# Editing a nanobody against a bacterial AsnC family transcriptional regulator

The target was a bacterial AsnC family transcriptional regulator, with the sequence: MTNAIVLLHVLPDAINVVAQKLVEIRGISEVHSVGGRFDLVAIIRARDNDDLATIVTEKMLKILGITSSETLISYRVISSYDMESTFSLGAEGA

The starting nanobody, numbered sequentially along its chain, was: EVQLVESGGGLVQPGGSLRLSCTASGMTGSIYDMGWYRQAPGNQRELAATIYSNGRTEYADSVKGRFTISRDKNTVYLQMNSLKPEDTAVYYCHLQLRIRPGTHRVYWGQGTQVTVSS

Backbone model:
Amino acid sequence: MTNAIVLLHVLPDAINVVAQKLVEIRGISEVHSVGGRFDLVAIIRARDNDDLATIVTEKMLKILGITSSETLISYRVISSYDMESTFSLGAEGA
Amino acid sequence: EVQLVESGGGLVQPGGSLRLSCTASGMTGSIYDMGWYRQAPGNQRELAATIYSNGRTEYADSVKGRFTISRDKNTVYLQMNSLKPEDTAVYYCHLQLRIRPGTHRVYWGQGTQVTVSS
């Protein structure tokens, strides 16, 4: 499992349409419309690095309106799920 | 600044041929892939053909055997043979640049009309 955060620049007229198309791509778990230097942020949970490359370069970047991407590959993910996972390991959870 | 100059579109009879070209200039970084997408009225934009920097090509099933993509430096060519009415669409040049690892930029041409009709 390879997790990544992709920062996107999108033409102003296309932000909502692009966001809707992005969430339809397998491996993209959520899309944030943000303020600041970028327009959208996509959260990706890919099977491996090759799958990540395909999602970004062959699927995401082929959507009309996206002008650039910066991919941040996660070293480690820390969330409430990690706390749940720790509990599940100790409790033999399912 | 990056510019894409497209040419080669037009009107042709079924069974005819056209050759599209697209030249990229003003680039910073390297070409990751370059190719052609098409959009018929009322349809979503779809891949027609693309060629990657390593020479790998990718074609839509609907055009395999009839279309051939090639690249010479900064120019991509699409040879379209045995054209059918269903190939009628606006063809957009597509350029993906790799600026550095993990950083890509995408450029689209303004599109050129291909019309296949009697």

All structures and binding outcomes were computed predictions, not measurements.

## Gln96→Phe

Gln96, in the binder's CDR3, lay against target Thr57 and Leu61 and hydrogen-bonded to the Thr57 backbone. When it became phenylalanine, binding was predicted to weaken greatly. The ring touched the same residues, but the hydrogen bond disappeared, as did a salt bridge between binder Arg56 and target Glu58, suggesting that its bulk disturbed the surrounding fit. The starting design remained the template, meaning the best design so far, on which each mutant was built.

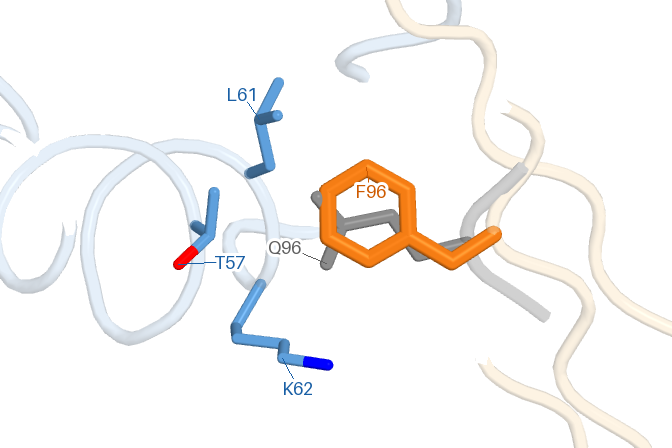
Gln96→Phe near target Thr57, Leu61 and Lys62, with the old side chain gray, the new one orange and target residues blue. Dashes in these pictures mark polar contacts in a single prediction; the text counts only contacts that most of the models share.

## Val106→Thr

Val106 in CDR3 rested on target Leu61 and formed a backbone hydrogen bond with target Thr67. Relative to the template, threonine made the predicted interaction neither stronger nor weaker, and was not retained. It kept these contacts and added hydrogen bonds to the target backbone at Ile66 and Thr67, while binder Tyr52 gained one to target Lys62. The new bonds may merely have replaced bonds to water.

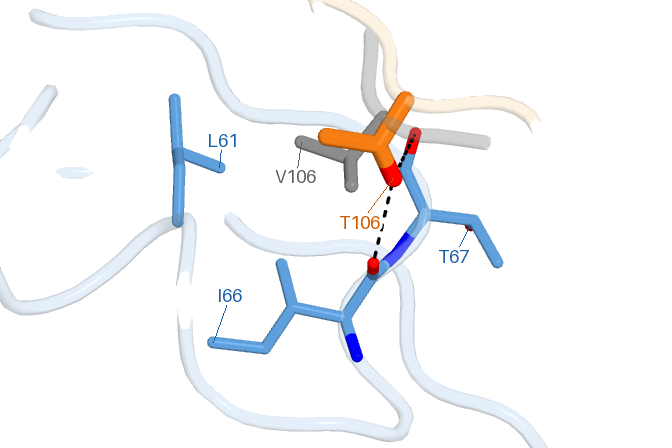
Val106→Thr beside target Leu61, Ile66 and Thr67.

## His104→Arg

His104 in CDR3 touched target Leu61, and its backbone paired with that of target Ser69. Introduced here, arginine lowered the predicted affinity and was discarded. It preserved these contacts and also reached target Thr57, but a flexible, charged chain may have suited the hydrophobic leucine less well than a compact ring.

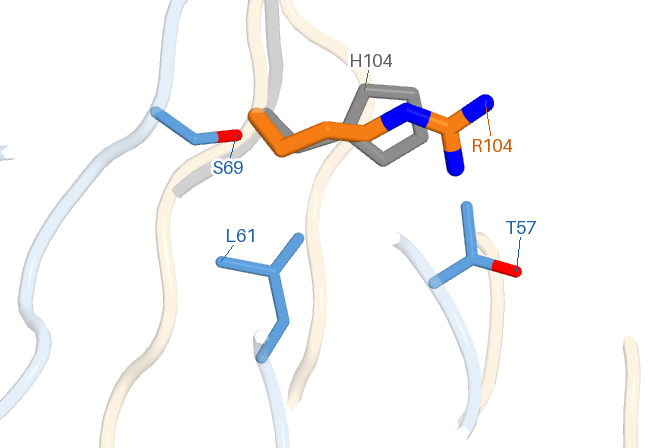
His104→Arg with target Thr57, Leu61 and Ser69.

## Tyr52→Glu + Gly102→Ile

Tyr52 in CDR2 leaned on target Glu58, while Gly102 in CDR3 made a backbone hydrogen bond with target Thr71. With glutamate and isoleucine in their places, binding was expected to weaken sharply, and the template stood. The complex could not be modelled reliably. Charge repulsion at target Glu58 and crowding at the paired backbones were both plausible causes.

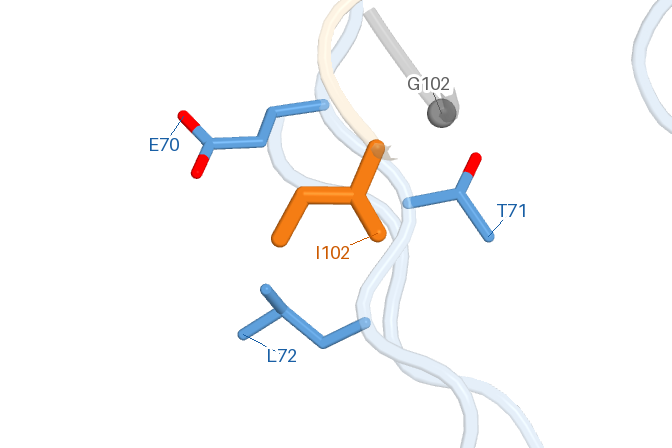
Gly102→Ile near target Glu70, Thr71 and Leu72.

## Asp33→Asn + Arg100→His

Asp33 in CDR1 formed a salt bridge with target Lys62, whereas Arg100 in CDR3 only grazed target Glu70. Replacing them with asparagine and histidine made the predicted interaction far weaker than the template's, and the pair was dropped. Neither new residue held a stable contact, and binder Gln96 lost its bond to target Thr57. Binder Glu58 now bridged to target Lys62, apparently without compensating.

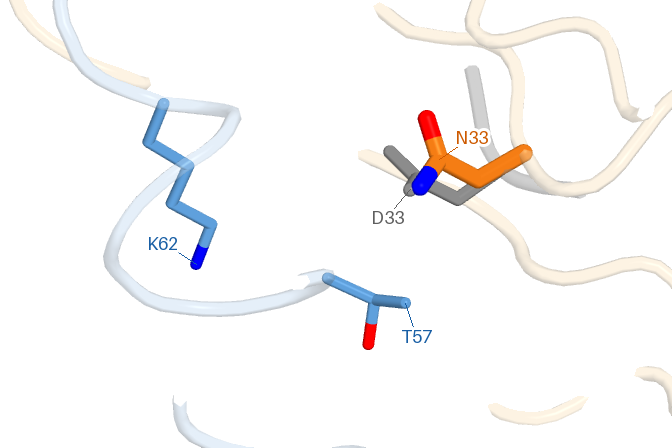
Asp33→Asn with target Thr57 and Lys62.

## Glu58→Gln

The binder's Glu58, in CDR2, sat close to a target glutamate that was also numbered 58. Glutamine at this binder position improved the predicted affinity, and the mutant became the template. The new side chain only brushed target Glu58, so the gain probably came from removing the repulsion between neighbouring negative charges.

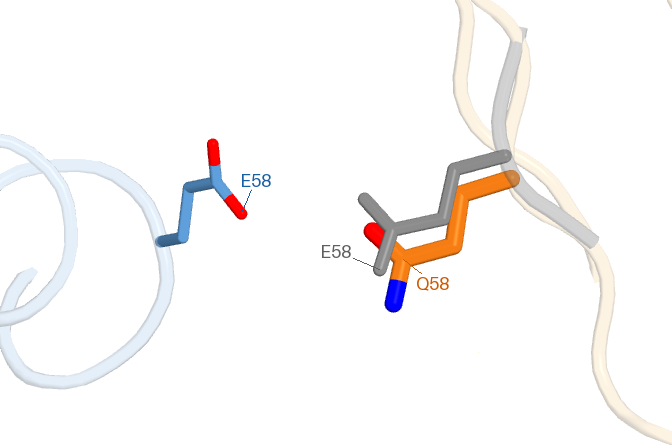
Binder Glu58→Gln opposite target Glu58.

## Gly102→Ala + Val106→Glu

Binder Gly102 and Val106 were bonded to the target backbone at Thr71 and Thr67, respectively, and the valine also met target Leu61. When they became alanine and glutamate, binding was predicted to weaken severely, and neither edit was kept. No dependable binding geometry emerged. A charge beside the leucine may have been costly, although its effect could not be separated from the alanine's.

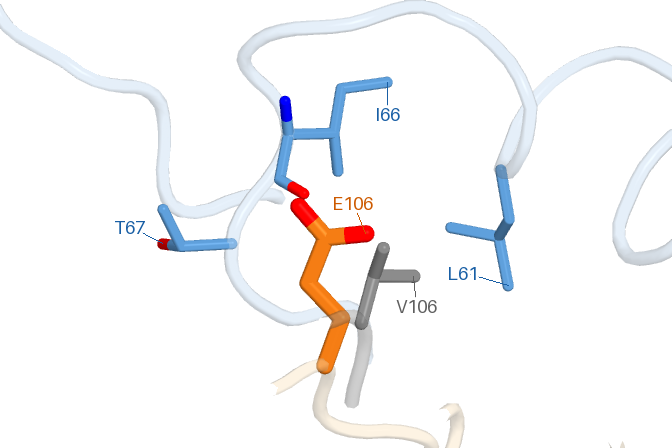
Val106→Glu near target Leu61, Ile66 and Thr67.

## Gln96→Asn

Binder Gln96, which contacted target Leu61 and bonded to the target backbone at Thr57, was shortened to asparagine. This left the modelled interaction about as strong as before, and the template was unchanged. Asn96 scarcely reached either residue and lacked the hydrogen bond. That bond therefore seemed dispensable, pointing to bulk as the likelier problem with phenylalanine.

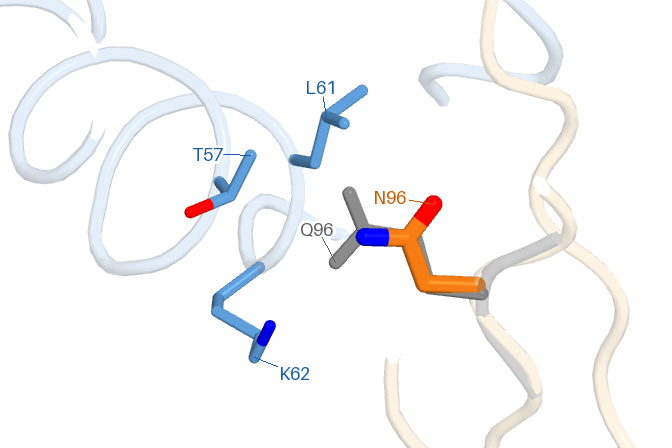
Gln96→Asn beside target Thr57, Leu61 and Lys62.

## Asp33→Ser

Binder Asp33, the salt-bridge partner of target Lys62, was changed to serine. The edit gave a much lower predicted affinity and was rejected. Ser33 made no lasting contact with the target. As the earlier mutant carrying Asp33→Asn had suggested, a neutral polar group apparently could not replace the negative charge facing this lysine.

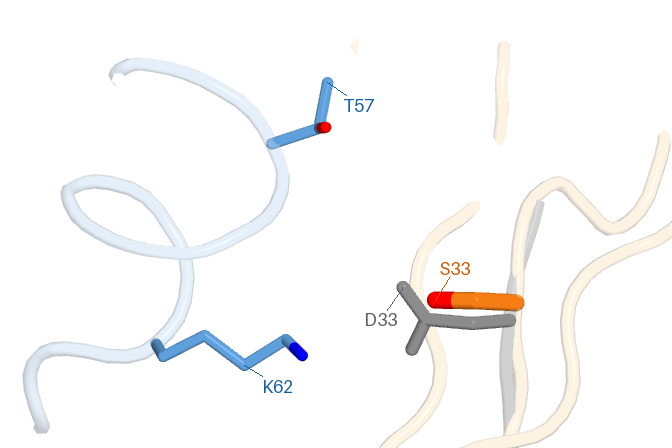
Asp33→Ser with target Thr57 and Lys62.

## His104→Arg in the Gln58 template

Binder His104, still in contact with target Leu61 and Ser69, was again replaced by arginine. In this template, binding was expected to weaken greatly, and the edit was set aside. Arg104 kept the leucine contact and the backbone bond to Ser69, but this time did not reach target Thr57. The contacts did little to explain so large a loss.

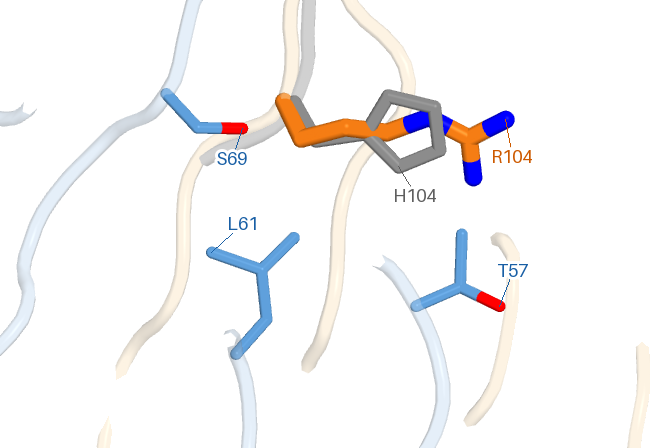
His104→Arg near target Thr57, Leu61 and Ser69.

## Asp33→Arg + Gln96→Tyr

This mutant reversed the charge of binder Asp33, which faced target Lys62, and put tyrosine in place of binder Gln96, against target Thr57 and Leu61. Together the edits made the predicted interaction far weaker, so the template stayed. The binder could not be placed with confidence. Arginine probably repelled the lysine, and tyrosine may have crowded the helix as phenylalanine seemed to.

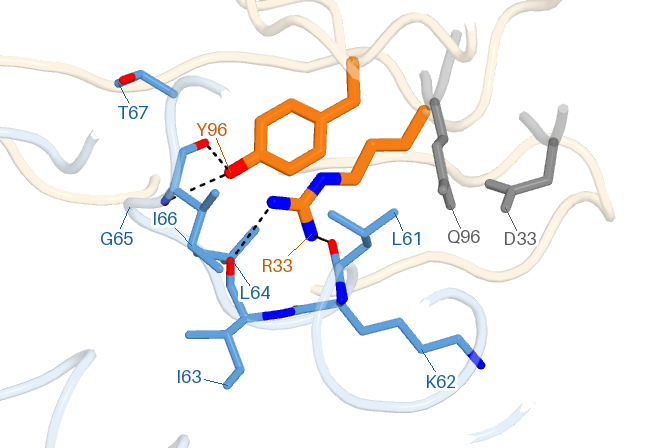
Asp33→Arg + Gln96→Tyr with the target segment from Leu61 to Thr67.

## His94→Ser

His94 in CDR3 lay against target Lys62. Serine here left the predicted affinity roughly conserved and was not carried forward. The small side chain had no persistent target contact, which implied that the histidine's packing contributed little.

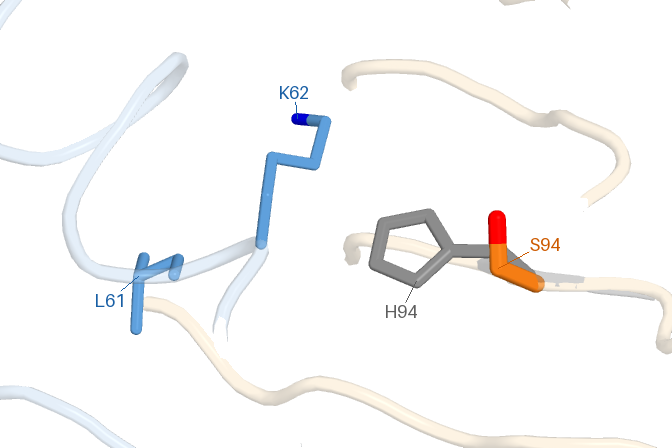
His94→Ser near target Leu61 and Lys62.

## Tyr52→Phe

Binder Tyr52 rested against target Glu58. When its hydroxyl was removed by the change to phenylalanine, binding was predicted to persist essentially unchanged, and the template kept tyrosine. Phe52 made the same contact, so the aromatic ring appeared sufficient.

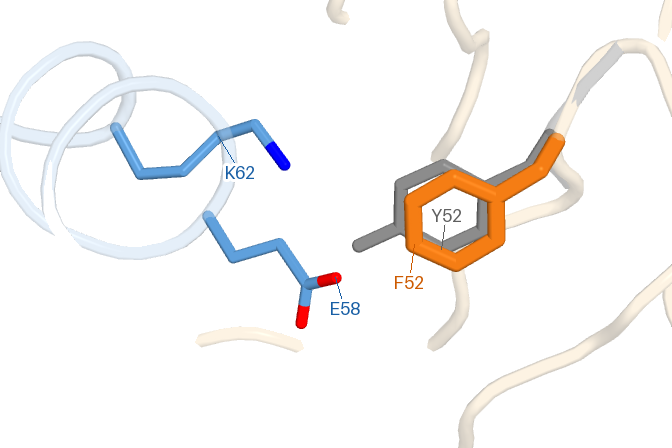
Tyr52→Phe beside target Glu58 and Lys62.

## Gly102→Arg

Binder Gly102 met target Thr71 through a hydrogen bond between their backbones. Relative to the template, arginine made the computed interaction weaker and was not adopted. The bond survived, and the new side chain lay across target Thr71 and Ile73. The added contact may not have repaid the cost of confining a long, charged side chain.

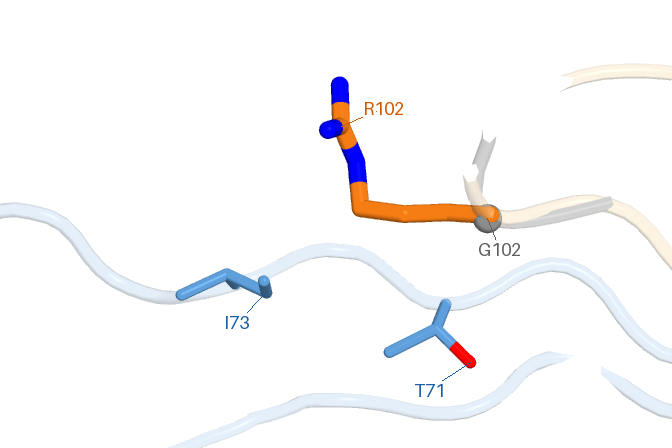
Gly102→Arg with target Thr71 and Ile73.

## Gln96→Phe + Arg105→Ser

In CDR3, Gln96 engaged target Thr57 and Leu61, and Arg105 touched target Ser68. Introducing phenylalanine and serine severely compromised the predicted affinity, and both were discarded. The model gave no trustworthy arrangement of the complex. Since phenylalanine alone had been very unfavourable in the starting design, little could be inferred about serine.

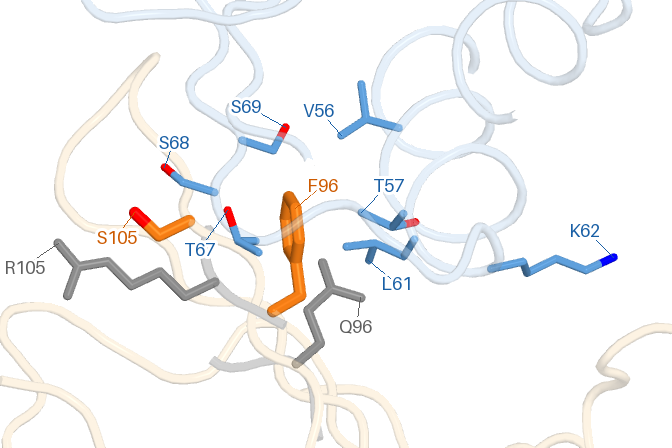
Gln96→Phe + Arg105→Ser among target residues including Thr57, Leu61 and Ser68.

## Gly102→Ile

Binder Gly102, the backbone partner of target Thr71, was changed to isoleucine alone. Binding was expected to weaken drastically, and the template retained glycine. No reliable complex was obtained. A bulky, β-branched side chain may have prevented the loop from pairing with the target strand, and could by itself have accounted for the result of Tyr52→Glu + Gly102→Ile.

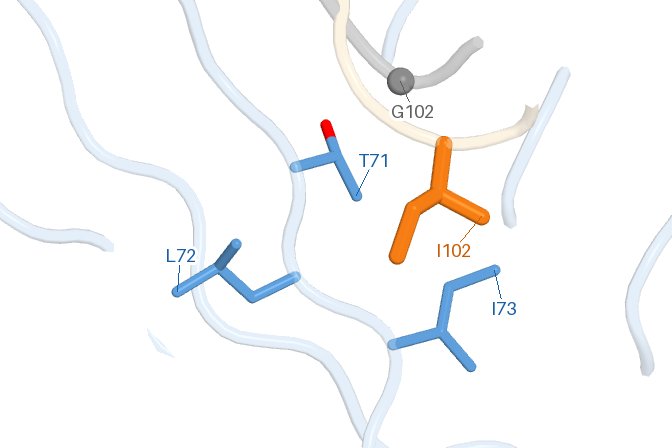
Gly102→Ile beside target Thr71, Leu72 and Ile73.

## His94→Asp + Val106→Trp

Binder His94 touched target Lys62, while binder Val106 sat on target Leu61 and paired with the target backbone at Thr67. Relative to the template, aspartate and tryptophan in their places made the predicted interaction far weaker, and neither was kept. The binder's position on the target was left uncertain. Tryptophan may have been too large for the space that valine filled, although a penalty from the aspartate could not be excluded.

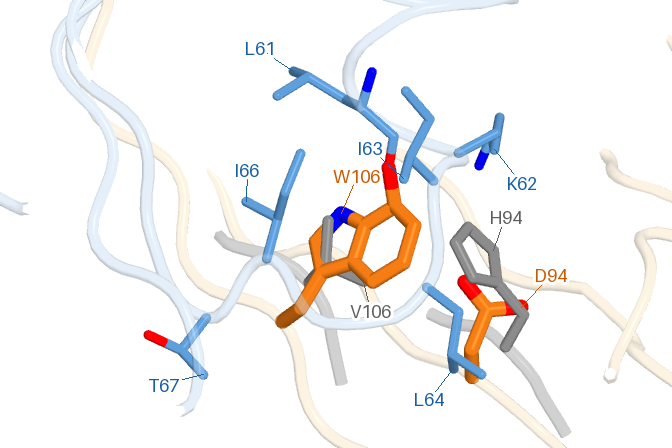
His94→Asp + Val106→Trp among target residues including Leu61, Lys62 and Thr67.

## His94→Tyr + Gly102→Ser

Binder His94 contacted target Lys62, and binder Gly102 bonded to target Thr71. Introduced together, tyrosine and serine roughly conserved the predicted affinity, leaving the template as it was. Tyr94 still touched Lys62 and added a hydrogen bond to the target backbone at Leu61, while Ser102 preserved the backbone pairing. A small residue thus seemed acceptable at 102, although opposing effects of the edits could have cancelled.

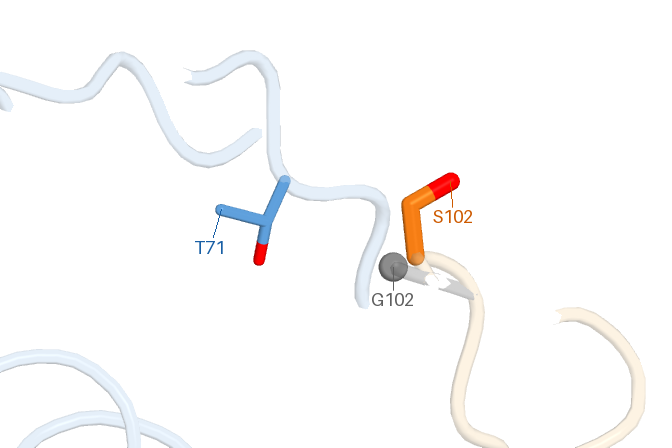
Gly102→Ser beside target Thr71.

## Tyr32→His + Arg105→Thr

In the template, Tyr32 of CDR1 lay against target Thr57 and hydrogen-bonded to it, while Arg105 of CDR3 rested on target Ser68. When they became histidine and threonine, binding was predicted to strengthen, and the mutant became the template. Both new residues touched the same partners, although His32 lacked the hydrogen bond, so the contacts did not explain the gain. Threonine's preference for extended backbones may have helped CDR3 align with the target strand, but neither edit was tested alone.

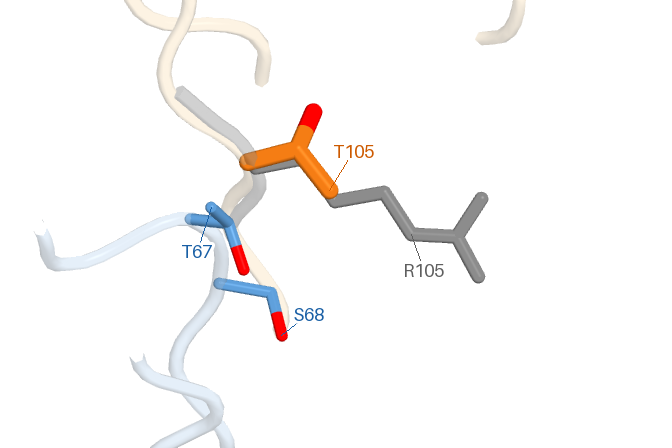
Arg105→Thr near target Thr67 and Ser68.

## Tyr32→His + Glu58→Gln + Arg105→Thr

The best design overall carried these three edits and was predicted to bind better than the starting nanobody, with moderate confidence in its modelled interface. Its sequence was: EVQLVESGGGLVQPGGSLRLSCTASGMTGSIHDMGWYRQAPGNQRELAATIYSNGRTQYADSVKGRFTISRDKNTVYLQMNSLKPEDTAVYYCHLQLRIRPGTHTVYWGQGTQVTVSS

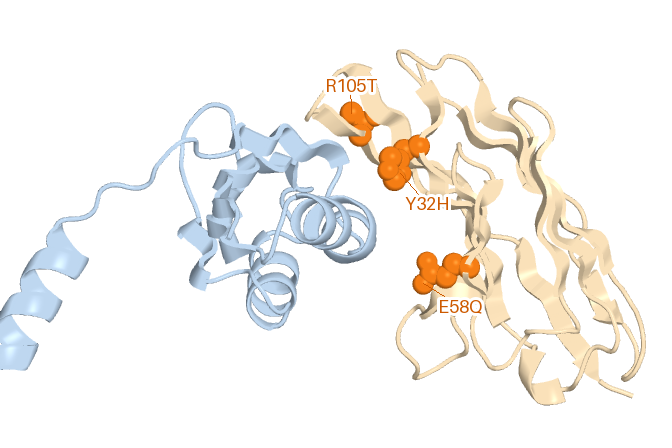
The whole final complex, with the target pale blue, the binder pale orange and the side chains that differ from the start as orange spheres.

The predictions favoured a binder whose CDR3 ran along a target strand, with the backbones of binder residues 102, 104 and 106 bonded to target Thr71, Ser69 and Thr67. Position 102 suited glycine, or perhaps serine, whereas arginine and especially isoleucine were disfavoured. Beside target Leu61, the models preferred compact, uncharged side chains: histidine over arginine at 104, and valine or threonine at 106. Glutamate and tryptophan at 106 fared badly, though only paired edits tested them. At 96, either amide served, while every mutant with an aromatic ring there was predicted to bind far more weakly.

On the target's helical surface, the predictions favoured complementary charge. Binder Asp33 was needed opposite target Lys62, where binder position 94 was more forgiving. Around target Glu58, the preferred binder kept its Arg56 salt bridge, an aromatic ring at 52 and a neutral glutamine at 58. Binder His32 and Thr105 were favoured as a pair. The main things to avoid were losing the negative charge at 33, placing an acid beside target Glu58, and adding bulk or charge where CDR3 met target Leu61 and Thr71.